Substitutions in a nanobody designed against the UPF0473 protein LAF_0524

The starting design was a 121-residue nanobody that rested all three of its CDR loops on the UPF0473 protein LAF_0524 from Limosilactobacillus fermentum. All structures and binding effects described here were predicted from computer-generated interfaces, not measured.

Target sequence: MSEQTPRDDGEIFTLVDEAGNEELYKEAMRFQSPETGKWYICLYPLDEENDEEVGIQAFAFEEPTSEEDELELLPIENDAEWEMVQEVLNTFIDDDGNFNA

Starting nanobody sequence: QWQLVESGGGLVQAGGSLRLSCTASGFTFSLSRMGWYRQTAGNEREWVAWIRSGGRTDYADSVKGRFTISRDNAKNTVYLQMNSLKPEDTAVYYCAARLLVVRPGEEKDYWGQGTPVTVSS

Co-folded model of the target and the binder:
Amino acid sequence: MSEQTPRDDGEIFTLVDEAGNEELYKEAMRFQSPETGKWYICLYPLDEENDEEVGIQAFAFEEPTSEEDELELLPIENDAEWEMVQEVLNTFIDDDGNFNA
Amino acid sequence: QWQLVESGGGLVQAGGSLRLSCTASGFTFSLSRMGWYRQTAGNEREWVAWIRSGGRTDYADSVKGRFTISRDNAKNTVYLQMNSLKPEDTAVYYCAARLLVVRPGEEKDYWGQGTPVTVSS
Repeated sequence: MSEQTPRDDGEIFTLVDEAGNEELYKEAMRFQSPETGKWYICLYPLDEENDEEVGIQAFAFEEPTSEEDELELLPIENDAEWEMVQEVLNTFIDDDGNFNA
Repeated sequence: QWQLVESGGGLVQAGGSLRLSCTASGFTFSLSRMGWYRQTAGNEREWVAWIRSGGRTDYADSVKGRFTISRDNAKNTVYLQMNSLKPEDTAVYYCAARLLVVRPGEEKDYWGQGTPVTVSS
């Protein structure tokens, strides 16, 4: 059983693929919409953490009102909302395609 | 529904030039790495060039100095300027996109249908 890297503070999530397999993802960043208060989170596959141009999956979530509540990740199904999320994310991407959150 | 539509291929004499274009729709072009691959009959696709979302370019050694990749984000278009063409550059050229960020249900990698280039000696 491997230890987590001490300098890597991003939260780890377990996502289940359509075949039922569990995959580990790591938080790259999260942000709140500047207009309406909704939260969004970007995750990348943990086994690709050191890869160049790691692919990002983005979700919405509601931040828990209590410290003991779990985050519920929600799909971003509205196209206008997705465009806004991508505009925000674009401000954090460098010339190599990496996030500098 | 996404699309990648290549154009600009054709027949050209060795030493000549062609400019390939690829116009994208249905995904956020500015947040994608765009590129070109080529394929000859019976072989695997060969990487030719990438241009990253931030504009950094990379080239295969076989085309470096002769080919230039560029992008116009306002037109959702990537270009490949091919100069000093050789018969060895004869291939079907494919536009490719890799999205840096997706939401659930989106594909990360996208391919065009290809545009043939023939360089005669």

Numbering runs sequentially along each chain and follows no antibody scheme. The binder's CDR3 formed backbone hydrogen bonds with target I56 and A58, while its side chains reached target F59, D79, W82 and L89. CDR1 lay against the target helix at Q86 and N90. Binder R33, R52 and R56 faced an acidic patch made of target E52, E53 and D96.

The first mutant carried V to G at position 102 in CDR3, where valine lay against target Q57 and paired its backbone with I56 and A58. It ranked worse than the starting design, which was retained. Glycine preserved the pairing but lost the Q57 contact, and binder R33 lost its salt bridge to target E53. These losses may have outweighed new hydrogen bonds from CDR2.

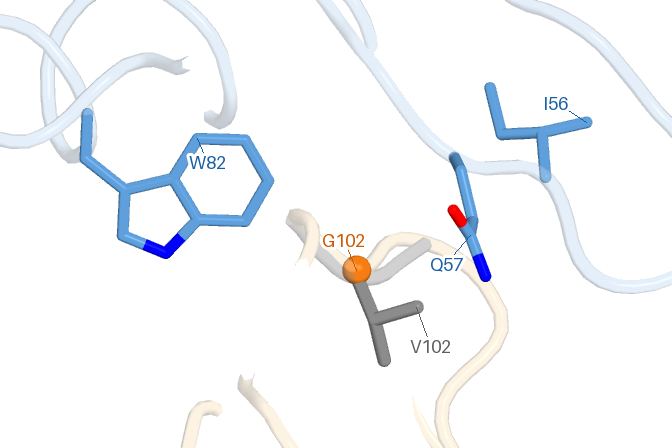
V to G at position 102 is shown with the old side chain in gray, the new residue in orange and target I56, Q57 and W82 in blue. Each close-up shows one of several predicted models, with close polar atoms joined by dashes; the text counts only contacts that most of the models share.

The next mutant combined V to G at position 102 with K to F at position 108, replacing CDR3 residues that touched target Q57 and G55, respectively. Predicted binding was about the same, and neither substitution was kept. Phenylalanine covered both target G55 and I56, and this added nonpolar contact may have offset the cost of the glycine.

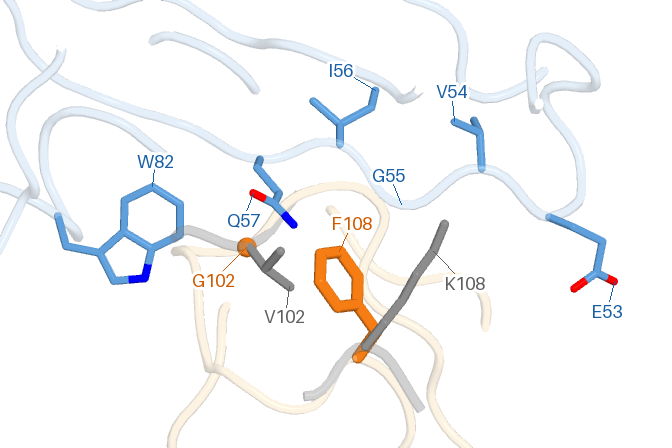
V to G at position 102 and K to F at position 108 appear with target G55, I56 and Q57.

K to H at position 108 again replaced the lysine lying against target G55. The result was a slight predicted gain, making this mutant the running best. Like phenylalanine, histidine reached target I56 as well as G55, suggesting that a ring suited this surface better than a flexible chain.

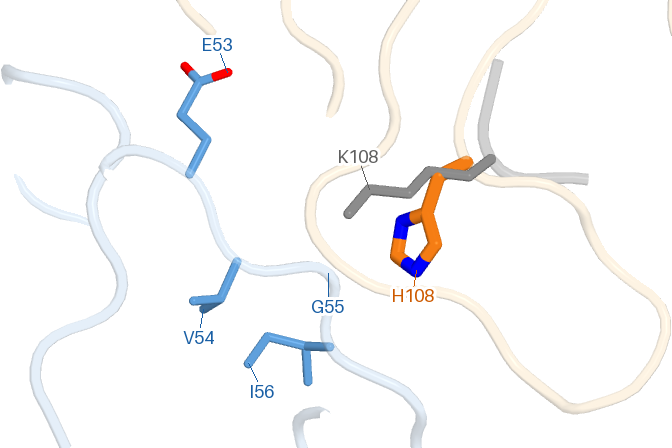
K to H at position 108 is shown with target G55 and I56.

In that background, R to I at position 98 replaced a CDR3 arginine that donated a hydrogen bond to the backbone of target E53. The modelled interaction got weaker, so arginine stayed. Isoleucine, whose side chain cannot form such a bond, found no lasting contact, and the salt bridges from binder R33 to target E53 and binder R52 to target E52 disappeared. A nonpolar group probably fitted poorly beside this acidic loop.

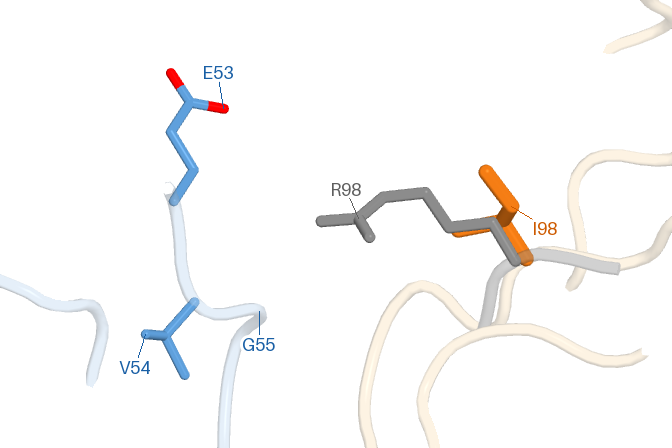
R to I at position 98 is shown with target E53, V54 and G55.

P to I at position 104 altered the CDR3 residue resting on target F59. The mutant ranked level with the running best and was set aside. Isoleucine maintained that contact and also reached target P75, so the proline ring itself seemed dispensable.

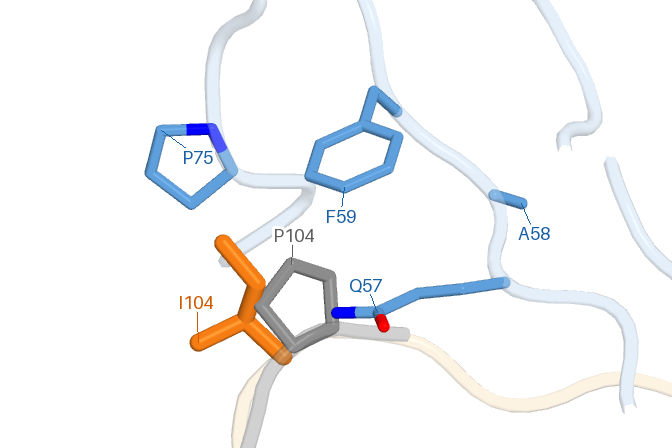
P to I at position 104 appears with target F59 and P75.

R to W at position 103 replaced a CDR3 arginine that formed a salt bridge with target D79, hydrogen-bonded to the backbone of I76 and E77, and lay against W82. This mutant ranked far worse and was discarded. It could not be placed reliably on the target, leaving no new contacts to interpret. Presumably a rigid, neutral ring could not stand in for arginine's charge and spread of hydrogen-bond donors.

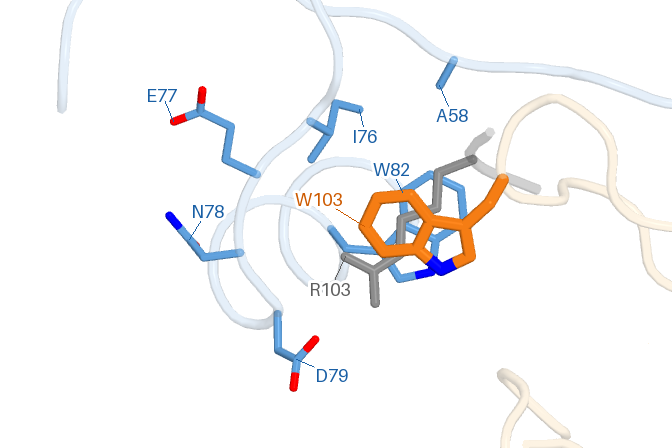
R to W at position 103 is shown with target I76, E77, D79 and W82.

V to K at position 102 changed the valine beside target Q57. Predicted binding hardly moved, and valine was retained. Lysine preserved the backbone pairing and side-chain packing and added a hydrogen bond to Q57. Such a bond may earn little when both partners could otherwise bond to water.

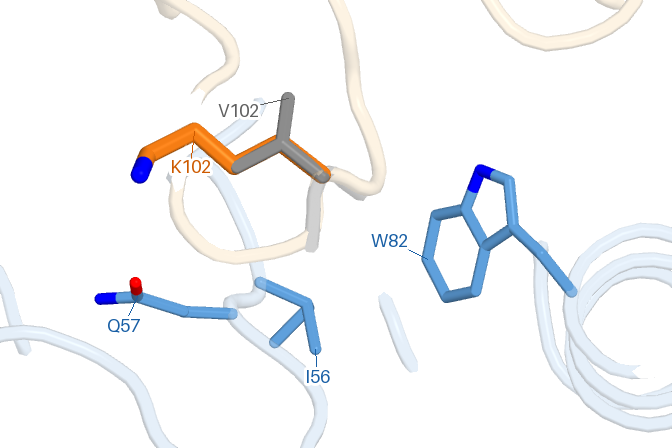
V to K at position 102 appears with target I56, Q57 and W82.

S to R at position 53 in CDR2 came together with V to G at position 102. The serine had only grazed target I93 and G97, while the valine touched Q57. The pair was computed to be favorable, and both substitutions joined H108 in the running best. Arginine hydrogen-bonded to target N90 and the backbone of I93 and D94, and lay along I93 and D95. Neighboring binder G54 gained a backbone hydrogen bond to target D95, and G102 kept its backbone pairing. The richer CDR2 interface offered a plausible explanation, although this mutant alone could not apportion the credit.

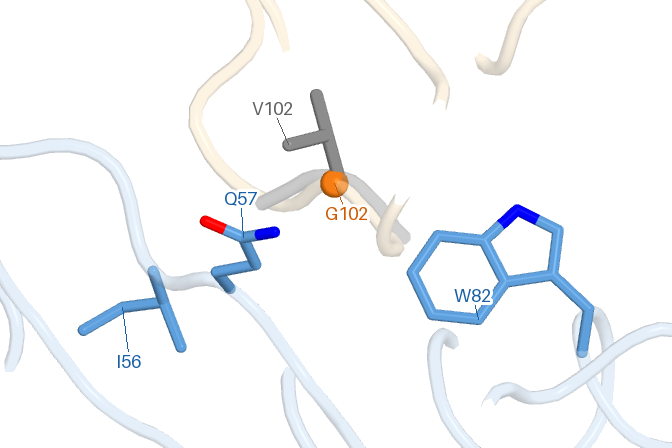
V to G at position 102 is shown with target I56, Q57 and W82.

T to N at position 28 replaced a CDR1 threonine that hydrogen-bonded to target Q86. The substitution was computed to be roughly neutral and was not adopted. Asparagine only brushed target Q86 and E87, implying that the original bond contributed little.

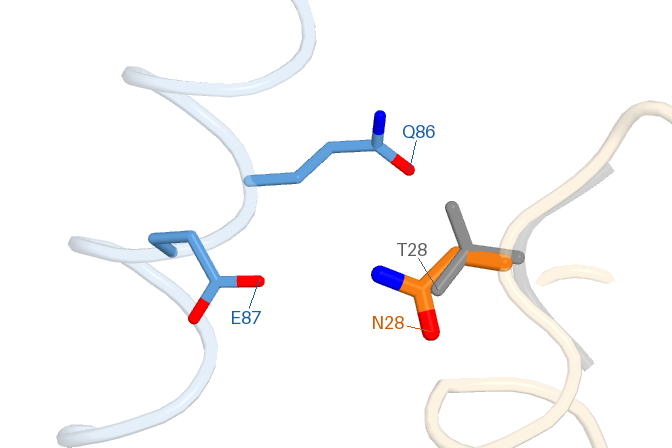
T to N at position 28 appears with target Q86 and E87.

Also in CDR1, L to S at position 31 was paired with R to H at position 33. Leucine had rested on target Q86 and N90, and arginine had formed a salt bridge with E53. The predicted loss was large, and both were dropped. Serine hydrogen-bonded to target N90 and histidine to the backbone of D96, but E53 lost its salt bridges to both binder positions 33 and 52. Reduced packing, lost charge pairing or both could have been responsible.

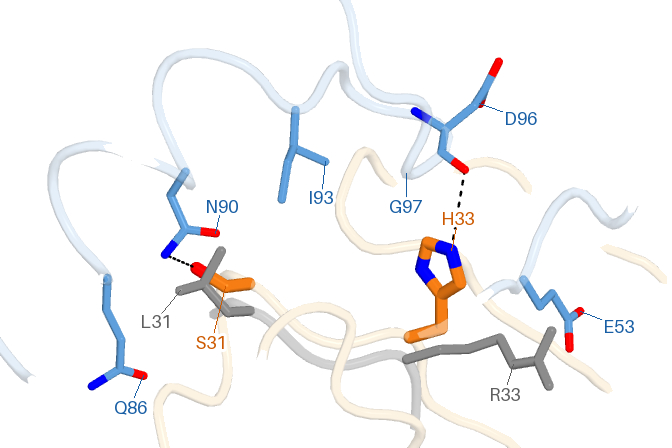
L to S at position 31 and R to H at position 33 are shown with target E53, Q86, N90 and D96.

G to S at position 54 added a side chain to the CDR2 residue whose backbone bonded to that of target D95. Predicted binding was much weaker, so glycine stayed. Serine kept the bond and touched D95, but binder R52 lost its packing against target E53 and its hydrogen bond to the D96 backbone. The loop may have needed glycine's small size or backbone freedom to position its neighbors.

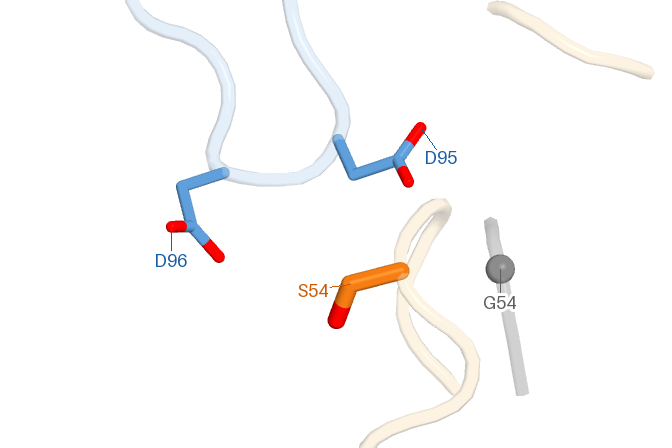
G to S at position 54 appears with target D95 and D96.

R to S at position 53 restored the starting residue in place of the arginine spanning target N90, I93, D94 and D95. The modelled interaction became far weaker, and arginine was retained. Serine scarcely reached target I93 and D94, and the backbone bond between binder G54 and target D95 vanished. Because G102 was still present, this comparison isolated R53 and pointed to it as the source of the earlier pair's gain.

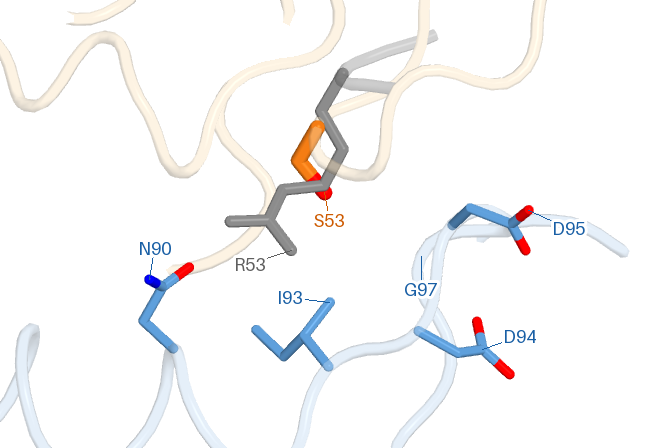
R to S at position 53 is shown with target N90, I93, D94 and D95.

P to K at position 104 exchanged the proline on target F59 for a charged residue. It was computed to be unfavorable and was not kept. Lysine left F59 and made only glancing contact with target Q57, while binder R52 lost its salt bridge to target E53. The aromatic surface of F59 probably preferred a less polar partner.

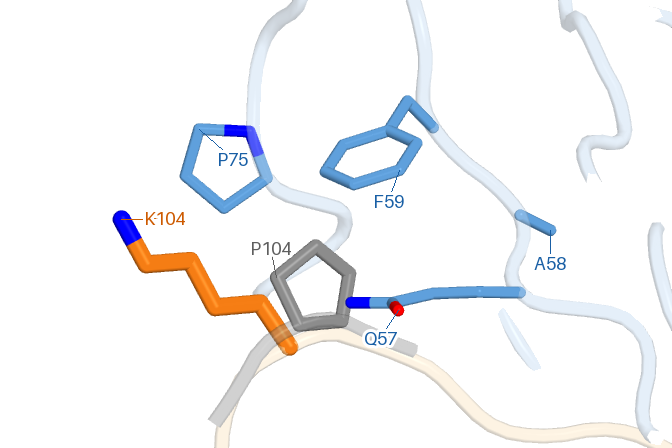
P to K at position 104 appears with target Q57 and F59.

P to Y at position 104 put an aromatic residue at the same contact with target F59. The ranking was essentially unchanged, and proline remained. Tyrosine stayed on F59, as isoleucine had, suggesting that covering this ring mattered more than the shape of the side chain.

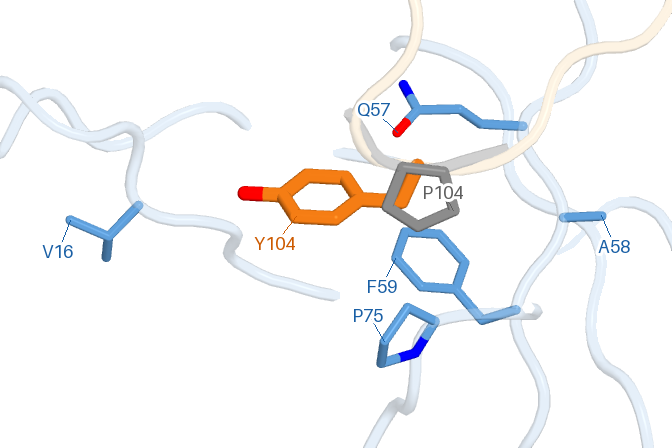
P to Y at position 104 is shown with target Q57, F59 and P75.

R to N at position 52 replaced the CDR2 arginine that formed salt bridges with target E52 and E53 and hydrogen-bonded to the D96 backbone. A large predicted loss followed, leaving the running best as it was. Asparagine made only marginal contact with target E53, D95 and D96. Being short and neutral, it was probably unable to link the two acidic loops.

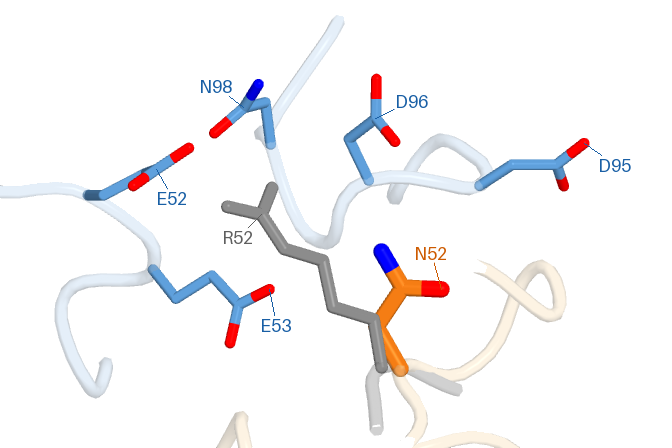
R to N at position 52 appears with target E52, E53, D95 and D96.

V to F at position 101 was combined with G to S at position 102 in CDR3. Valine had sat against target W82 and L89, and glycine had paired with the backbone of I56 and A58. The mutant ranked far worse and was rejected. Serine kept the pairing, and phenylalanine added contacts with target I56, I93 and F99. However, binder R52 and R53 lost hydrogen bonds to the target backbone, and binder D58 came near the like-charged target E52. Extra bulk may have shifted the nanobody, though neither substitution could be blamed individually.

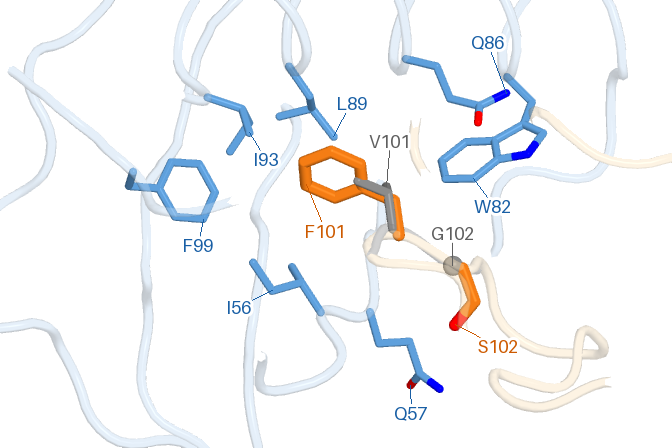
V to F at position 101 and G to S at position 102 are shown with target I56, W82, L89, I93 and F99.

L to Q at position 31 changed only the leucine lying on target Q86 and N90. Predicted binding was far weaker, and leucine was kept. Glutamine touched N90 but not Q86, and hydrogen bonds from binder T28, R52 and R53 were lost, although other contacts formed. Leucine's nonpolar bulk may have seated CDR1 on the helix, a reading also consistent with the earlier mutant containing serine here.

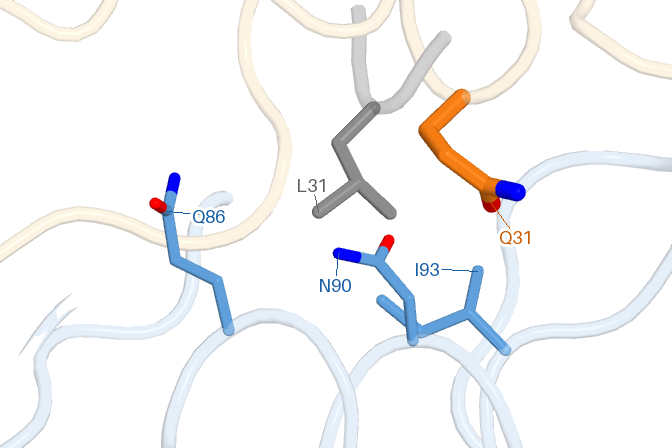
L to Q at position 31 appears with target Q86, N90 and I93.

P to V at position 104 placed a small branched side chain where proline met target F59. There was no appreciable predicted gain or loss, so proline stayed. Valine held the F59 contact, in keeping with the apparent tolerance for hydrophobic residues here.

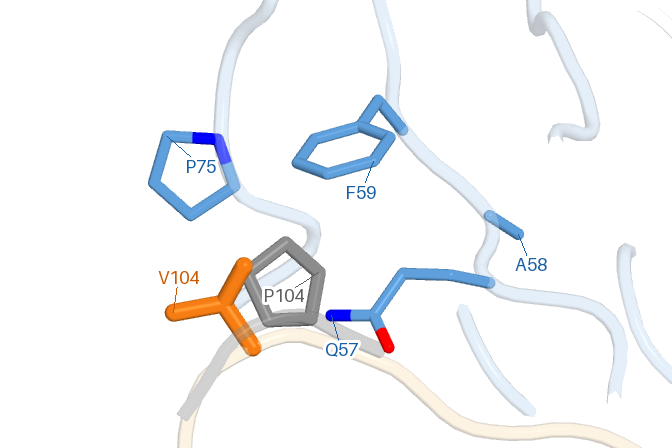
P to V at position 104 is shown with target F59 and P75.

R to H at position 98 replaced an arginine that, in the running best, no longer touched the target consistently. The modelled interaction got stronger, and the substitution was adopted. Histidine hydrogen-bonded to the backbone of target E53 and binder H108 regained contact with target G55, although binder R52 lost its bond to the target D96 backbone. A compact donor apparently supplied a bond that isoleucine could not make and arginine had ceased to hold.

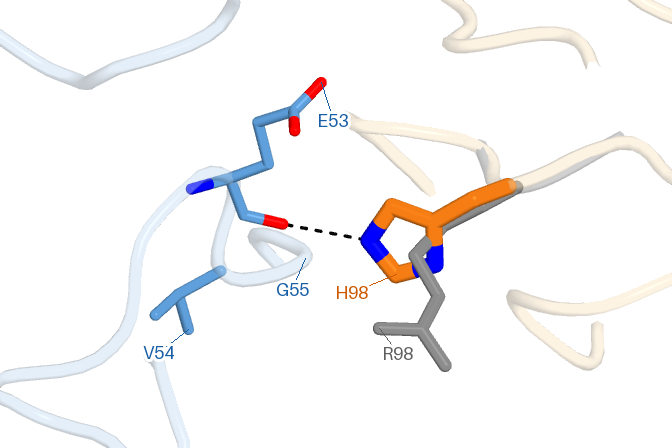
R to H at position 98 appears with target E53, V54 and G55.

This last mutant was the best design overall. It ranked far better than the start, and its interface was predicted with confidence. It carried S to R at position 53, R to H at position 98, V to G at position 102 and K to H at position 108.

Final nanobody sequence: QWQLVESGGGLVQAGGSLRLSCTASGFTFSLSRMGWYRQTAGNEREWVAWIRRGGRTDYADSVKGRFTISRDNAKNTVYLQMNSLKPEDTAVYYCAAHLLVGRPGEEHDYWGQGTPVTVSS

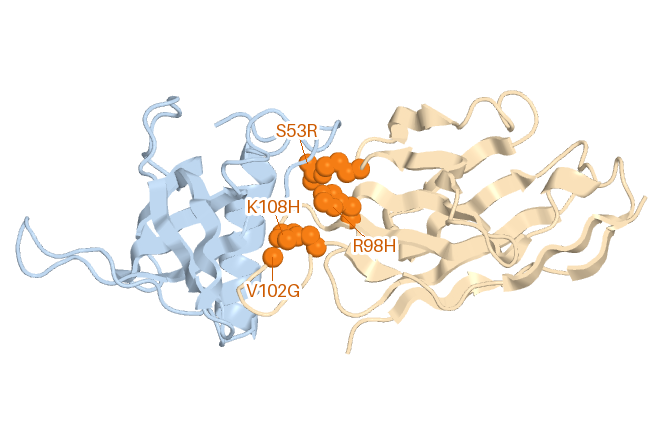
The whole final complex is shown with the target in pale blue, the binder in pale orange and the side chains that differ from the start as orange spheres.

Against this target, the predictions favored arginines directed at acidic side chains and backbone carbonyls: binder R52 at target E52 and E53, R53 along target N90 and I93 to D95, and R103 at target D79 and I76. Binder R33 and R56 also formed salt bridges but were never varied alone. Glycine was preferred at binder position 54, leucine at 31 against the helix, a compact hydrogen-bond donor at 98 and, slightly, a ring at 108. Positions 100 and 102 supplied backbone pairing, with no sign that glycine at 102 was itself an advantage. Position 104 accepted varied hydrophobic side chains that covered target F59, and position 28 tolerated asparagine. The predictions disfavored the neutral replacements tried for the arginines at 52, 53 and 103, a polar residue at 31, serine at 54, isoleucine at 98, lysine at 104, and enlarging 101 and 102 together.